# Substitutions in a minibinder against an Enterococcus DUF86 protein

The target is a DUF86 domain-containing protein from Enterococcus.

Target sequence: MNEVIGCCQEIQRTIERFGDNPLLFQEDEDYQRSVRMCCIEIGEIFAYRLSDSFRYSLTECNWQQIIRMRHYLVHKENRRGYRRMDIWRFIHQDVPDLQKALEEKMRKEGERNFV

Starting binder: DLLKKYIKQFKQVKKILKKLSKKKLKKLKKSKKGNSKKLKKLKKKIKKFSKVLNKQEKKVEKYEKKGVPDEDVKENFKKANKIIETLYEDVFDD

Predicted structure:
Amino acid sequence: MNEVIGCCQEIQRTIERFGDNPLLFQEDEDYQRSVRMCCIEIGEIFAYRLSDSFRYSLTECNWQQIIRMRHYLVHKENRRGYRRMDIWRFIHQDVPDLQKALEEKMRKEGERNFV
Amino acid sequence: DLLKKYIKQFKQVKKILKKLSKKKLKKLKKSKKGNSKKLKKLKKKIKKFSKVLNKQEKKVEKYEKKGVPDEDVKENFKKANKIIETLYEDVFDD
């Protein structure tokens, strides 16, 4: 779980480092590669390392899209066939939503255990 | 220092827009058999994109002169980048 949050934070740091602009992302293969690696790692954890009950408990994010994005990124030789704006929207929408959902779930569990 | 970073990134965005626009226009000219209507429409969209970038550049110049707080700089570039995202999709996303 902390590993997933770490990947989300790394995506955010990558955006801040390279620039929060889709034209910068589209024209920089290092930017694209850094983002792709993080997205694949998140999707792998969700597809293969988390329980079904945990995934279904995350109602505040689209974890199915996170797994779907990994399948797309891993299995496509013509990665230019997928739309670079789909990845851009994913890292600005689905990834922040996931991070918020995980942080809130951990906060609520910590509060229950604190008392 | 944040403003300097964003100005540098913004200049790169303008360069990239010119490069991509030239490529897209060239590709459209080659692949279309006398379809000047689509070419004209694409040129209009690129011109609109360039206007948005120029307007943002002028606003940034005002920020340099006034010493605007980092929070206001971040908010302005966030809004501008959202508009750029929408225009990029309109121009380059078939």

Every structure and outcome here is a computed prediction, and none rests on a binding measurement.

## V to A at position 13, E to A at position 85

Binder V13, in helix 1, touches target N21, L23 and L24. Binder E85, in helix 3, touches target P22 and W88. What happens when both become alanine?

Prediction: The mutant is predicted to bind far better and becomes the parent sequence. A13 keeps target L23, while A85 meets target P22 and M85. Smaller side chains may let the helices settle closer, though neither substitution is tested alone.

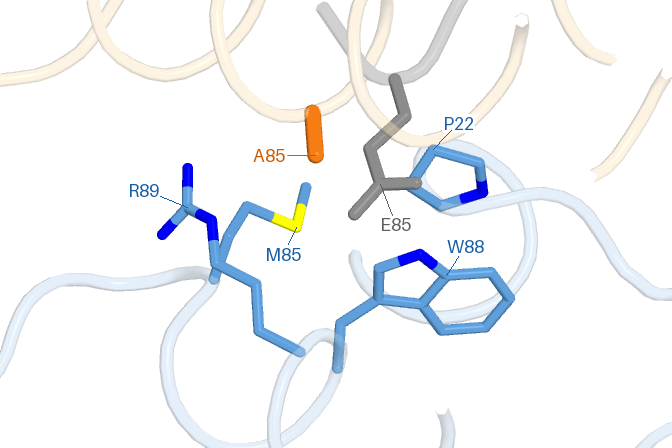
E to A at position 85, with the old side chain gray, the new one orange, and target P22, M85, W88 and R89 blue. Each close-up shows one of several predicted models, with close polar atoms joined by dashes; a bond that most other predictions lack is treated as absent in the text.

## K to A at position 55

Binder K55, in helix 2, makes no lasting contact with the target. Does alanine here matter?

Prediction: This substitution is predicted to boost binding and joins the parent sequence. A55 has no steady contact either, but the binder shifts, bringing its L17 against target L23 and its Y88 against target P22. The effect is presumably indirect.

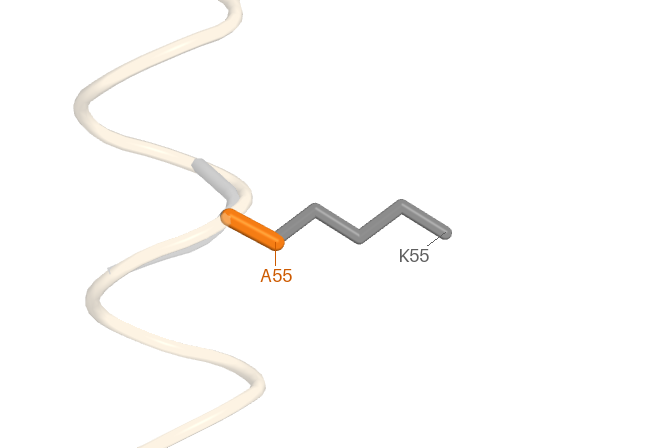
K to A at position 55, with the old binder overlaid on the new pose and no target residue near enough to draw.

## L to K at position 17, N to D at position 81

Binder L17, in helix 1, rests on target L23, and binder N81, in helix 3, hydrogen-bonds to target D20. How do charged replacements fare?

Prediction: The pair is predicted to diminish binding sharply, and no reliable binding arrangement emerges. Lysine may be poorly suited to a hydrophobic contact, and aspartate may repel target D20.

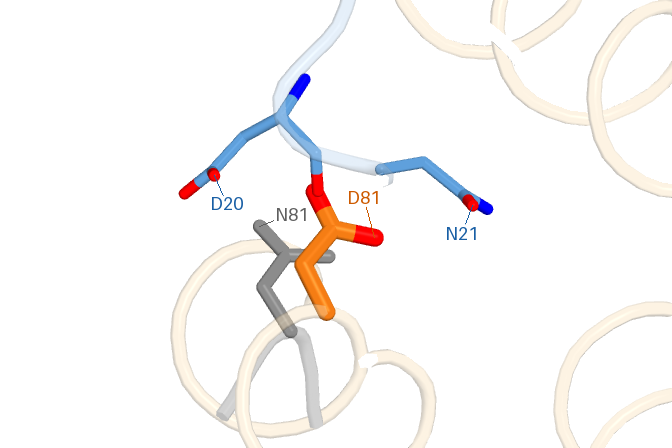
N to D at position 81, overlaid on the parent's pose, near target D20 and N21.

## E to D at position 89

Binder E89, in helix 3, touches target M85 and forms a salt bridge with target R89. What does a shorter acid do?

Prediction: This mutant is predicted to bind worse. D89 forms salt bridges with target R83 and R89 and adds backbone hydrogen bonds, so its own contacts do not explain the result. The cost may lie elsewhere, as binder L17 leaves target L23 and binder Y88 leaves target P22.

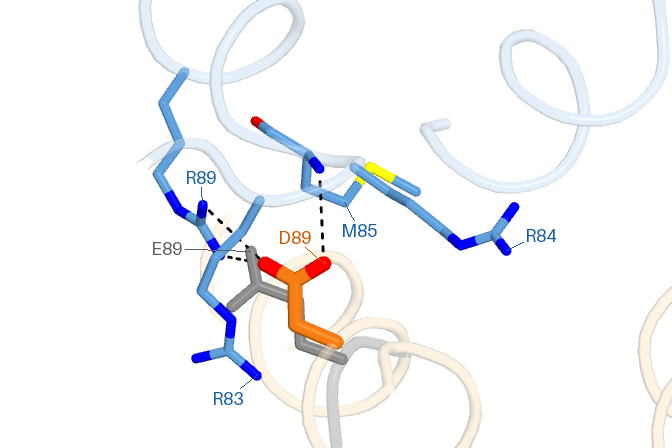
E to D at position 89, with the old binder overlaid on the new pose, near target R83, R84, M85 and R89.

## I to E at position 16, D to W at position 93

Binder I16, in helix 1, lies against target L23, L24 and E27. Binder D93, in the terminal loop, pairs with target R83 and R89. What follows from glutamate at 16 and tryptophan at 93?

Prediction: Far worse binding is predicted. E16 loses target L24 and sits near the like-charged target E27, while W93 trades salt bridges for packing against target R83, M85, D86 and R89. Charge repulsion at 16 is a plausible cause, but either substitution could contribute.

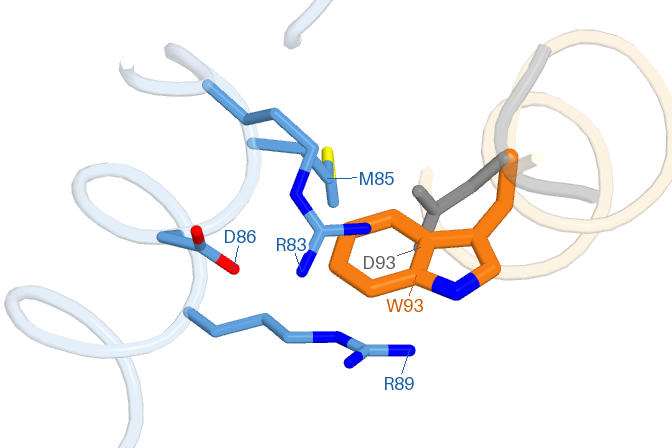
D to W at position 93, beside target R83, M85, D86 and R89.

## L to V at position 17, F to P at position 49

Binder L17 and F49, from helices 1 and 2, both touch target L23. How do valine and proline compare?

Prediction: Together they are predicted to diminish binding greatly, leaving the binder's placement uncertain. Proline probably disturbs helix 2, and valine may be too short to reach target L23.

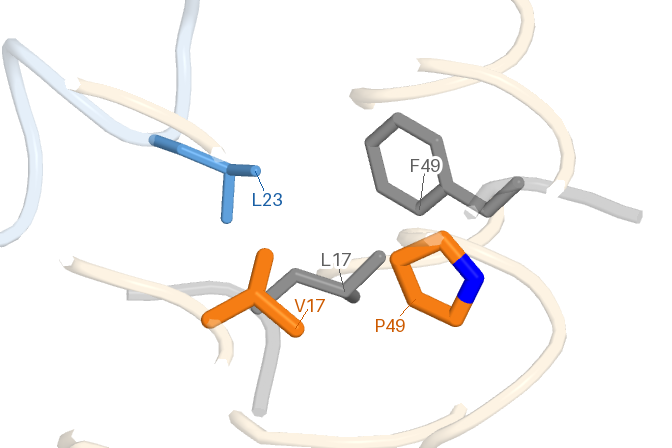
L to V at position 17 and F to P at position 49, around target L23.

## N to R at position 81, Y to L at position 88

In helix 3, binder N81 hydrogen-bonds to target D20, while binder Y88 covers target P22, L23 and M85 and hydrogen-bonds to target Q26. What do arginine and leucine change?

Prediction: The mutant is predicted to bind much worse, although R81 gains a salt bridge to target D20 and L88 keeps the tyrosine's neighbours. Elsewhere, binder L17 loses target L23, and salt bridges to target E27 and R89 are lost. Leucine may fill the site less well than a ring, or arginine may displace the binder.

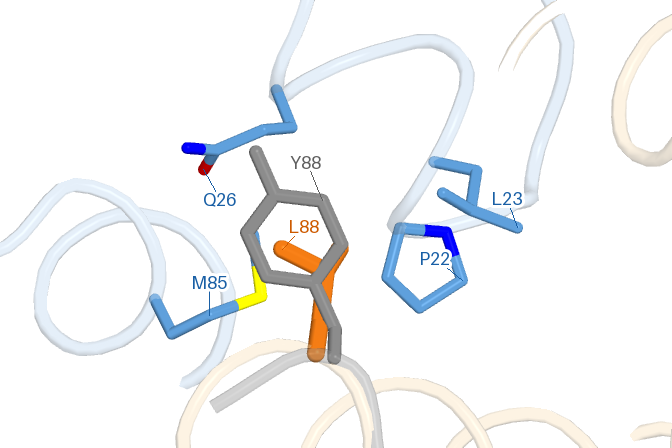
Y to L at position 88, with the old binder overlaid on the new pose, near target P22, L23, Q26 and M85.

## E to S at position 89, F to H at position 92

Binder E89 contacts target M85 and R89, and binder F92, also in helix 3, only grazes target L23. What is the effect of serine and histidine?

Prediction: These substitutions are predicted to diminish binding severely, with no dependable model of the complex. The old contacts hardly explain so large a change, though F92 might help support the binder's fold.

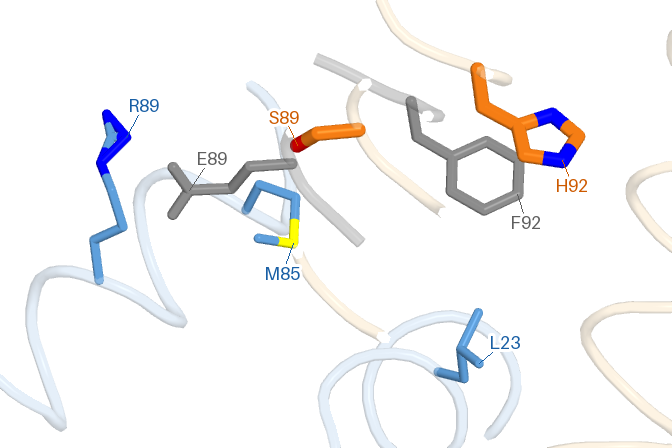
E to S at position 89 and F to H at position 92, with target L23, M85 and R89.

## E to T at position 89, D to I at position 93

Binder E89 pairs with target R89, and binder D93 with target R83 and R89. What if both become uncharged?

Prediction: Binding is predicted to stay about the same, and the parent sequence is retained. T89 only brushes target M85 and R89, while I93 rests on target M85. The salt bridges seem dispensable, perhaps because the new packing compensates.

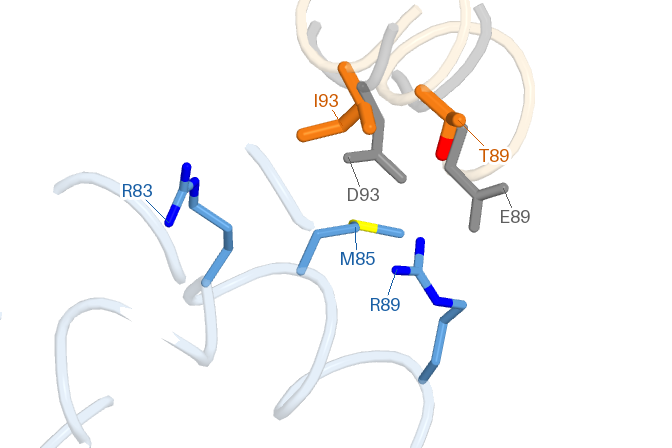
E to T at position 89 and D to I at position 93, with target R83, M85 and R89.

## L to M at position 20, A to M at position 85

Binder L20, in helix 1, touches target Q26 and E27, and binder A85 touches target P22. How does methionine fare at both?

Prediction: This mutant is predicted to bind worse. Binder M20 keeps only target Q26, and the methionine at binder position 85 leaves target P22 for target M85, W88 and R89. Extra bulk at 85 may hinder close approach, though the contact lost at 20 could also matter.

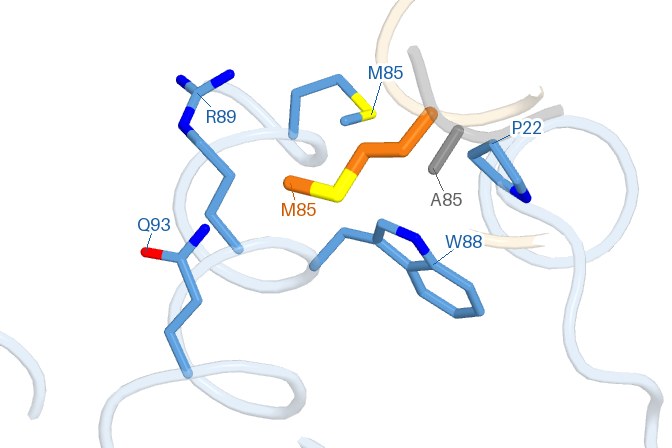
A to M at position 85, among target P22, M85, W88, R89 and Q93.

## L to F at position 20, N to A at position 81

Binder L20 lies against target Q26 and E27, and binder N81 hydrogen-bonds to target D20. What comes of phenylalanine and alanine?

Prediction: The mutant is predicted to bind about as well as the parent sequence, which stays in place. F20 keeps both neighbours, and A81 touches target D20 without the hydrogen bond, suggesting that this bond is not essential.

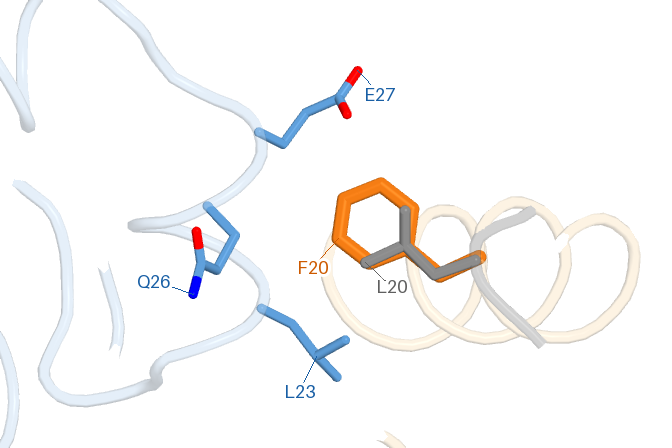
L to F at position 20, near target L23, Q26 and E27.

## A to L at position 13, F to M at position 49

Binder A13 and F49 both sit against target L23. Does a different pair of hydrophobic side chains alter binding?

Prediction: The binder is predicted to bind far worse, and it cannot be placed reliably on the target. Leucine may crowd a site that suits alanine, while methionine may give less support than the ring it replaces.

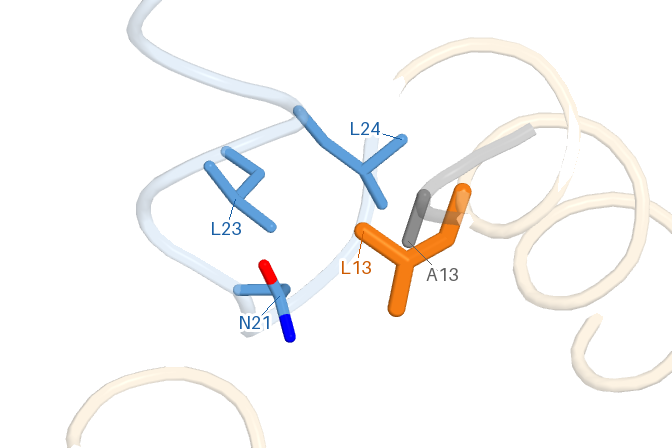
A to L at position 13, beside target N21, L23 and L24.

## K to R at position 5, E to I at position 89

Binder K5, in helix 1, hydrogen-bonds to the backbone of target E16, and binder E89 contacts target M85 and R89. What do arginine and isoleucine do?

Prediction: Predicted binding is essentially unchanged, and neither substitution is kept. R5 only skims target E16 and R17. I89 keeps target M85 without a salt bridge, again suggesting that position 89 needs no charge.

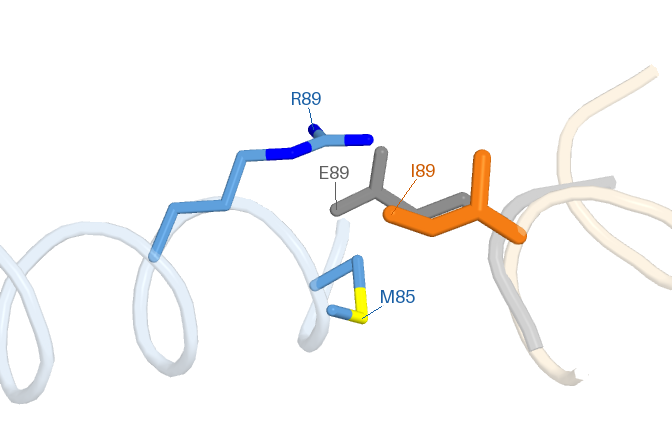
E to I at position 89, beside target M85 and R89.

## D to E at position 93

Binder D93 forms salt bridges with target R83 and R89. Does a longer acid make a difference?

Prediction: Little change in binding is predicted, so the parent sequence stands. E93 keeps target R83 and exchanges target R89 for packing against target M85, apparently an even trade.

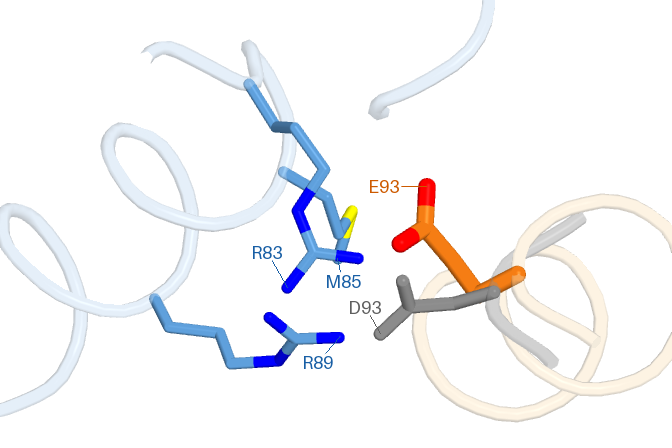
D to E at position 93, near target R83, M85 and R89.

## Q to Y at position 9, Y to W at position 88

Binder Q9, in helix 1, touches target L24 and hydrogen-bonds to the backbone of target F18. Binder Y88 contacts target P22, L23, Q26 and M85. How do larger, aromatic replacements fare?

Prediction: They are predicted to diminish binding greatly, and no trustworthy bound structure results. Either ring may be too bulky for its site, and tyrosine may forfeit the glutamine's hydrogen bond.

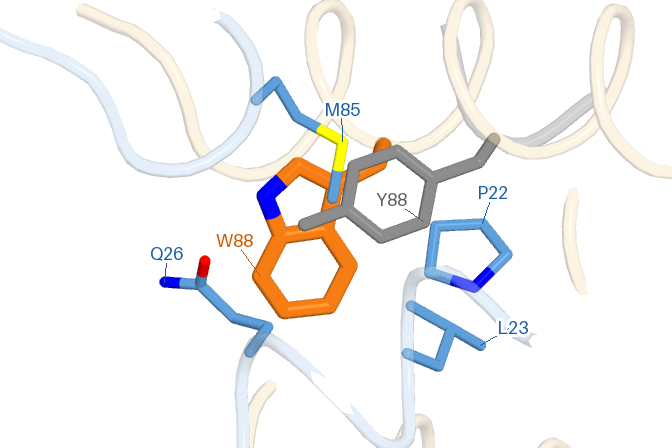
Y to W at position 88, with target P22, L23, Q26 and M85.

## Y to F at position 88, E to Y at position 89

Binder Y88 covers target P22, L23 and M85 and hydrogen-bonds to target Q26, while binder E89 contacts target M85 and R89. What happens with phenylalanine and tyrosine?

Prediction: The pair is predicted to boost binding and is carried forward. F88 loses the hydrogen bond but keeps the hydrophobic contacts. Y89 lies against target M85 and R89 and hydrogen-bonds to that arginine's backbone. Aromatic rings often pack well with methionine and arginine, which may explain the gain, although neither substitution is isolated.

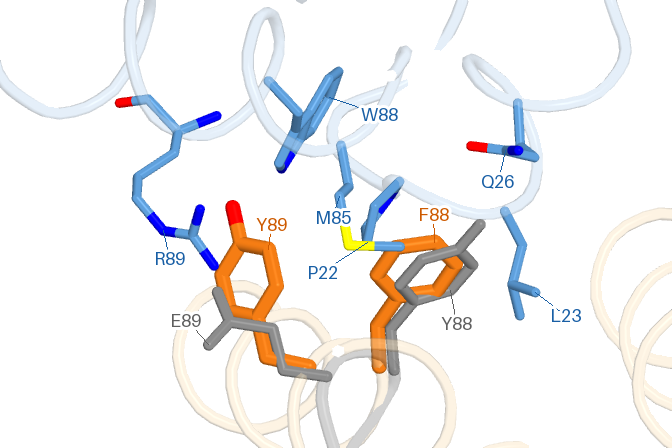
Y to F at position 88 and E to Y at position 89, with target P22, L23, Q26, M85, W88 and R89.

## The resulting binder

The best design combines alanines at 13, 55 and 85 with F88 and Y89. It has a confidently modelled interface and is predicted to bind far better than the starting binder.

Final sequence: DLLKKYIKQFKQAKKILKKLSKKKLKKLKKSKKGNSKKLKKLKKKIKKFSKVLNAQEKKVEKYEKKGVPDEDVKENFKKANKIIATLFYDVFDD

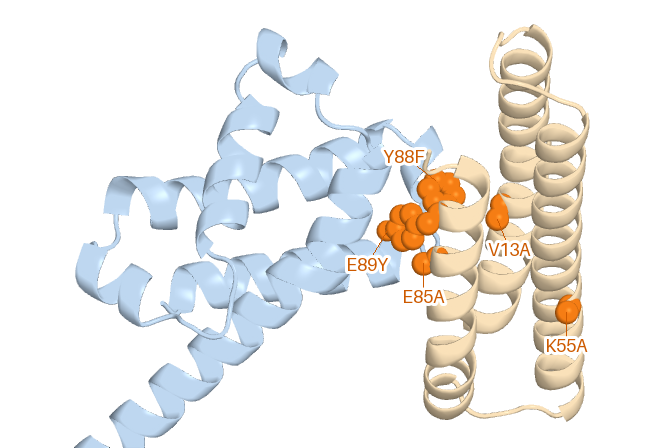
The whole final complex, with the target pale blue, the binder pale orange and the changed side chains as orange spheres.

## What this target wants from a binder

The predictions favor hydrophobic cover for target P22, L23, L24 and M85. Binder A13, I16, L17, F49 and F88 surround target L23, with I16 also reaching target L24 and F88 reaching target P22 and M85. Although the evidence comes from paired substitutions, they favor small side chains at binder positions 13 and 85, and phenylalanine at 88 beside tyrosine at 89. Alanine at 55 appears to help indirectly.

Around this core, binder K5 and Q9 hydrogen-bond to the target backbone, binder K19 pairs with target E27, and binder D93 pairs with target R83 and R89. Binder positions 5, 20, 81 and 93 tolerate some variation, and additional salt bridges do not ensure better predicted binding.

The predictions disfavor aspartate at binder position 89. With less certainty about individual blame, they also argue against charge at 16, 17 or 81, bulk at 9, 13 or 85, leucine or tryptophan at 88, and replacing the phenylalanines at 49 and 92.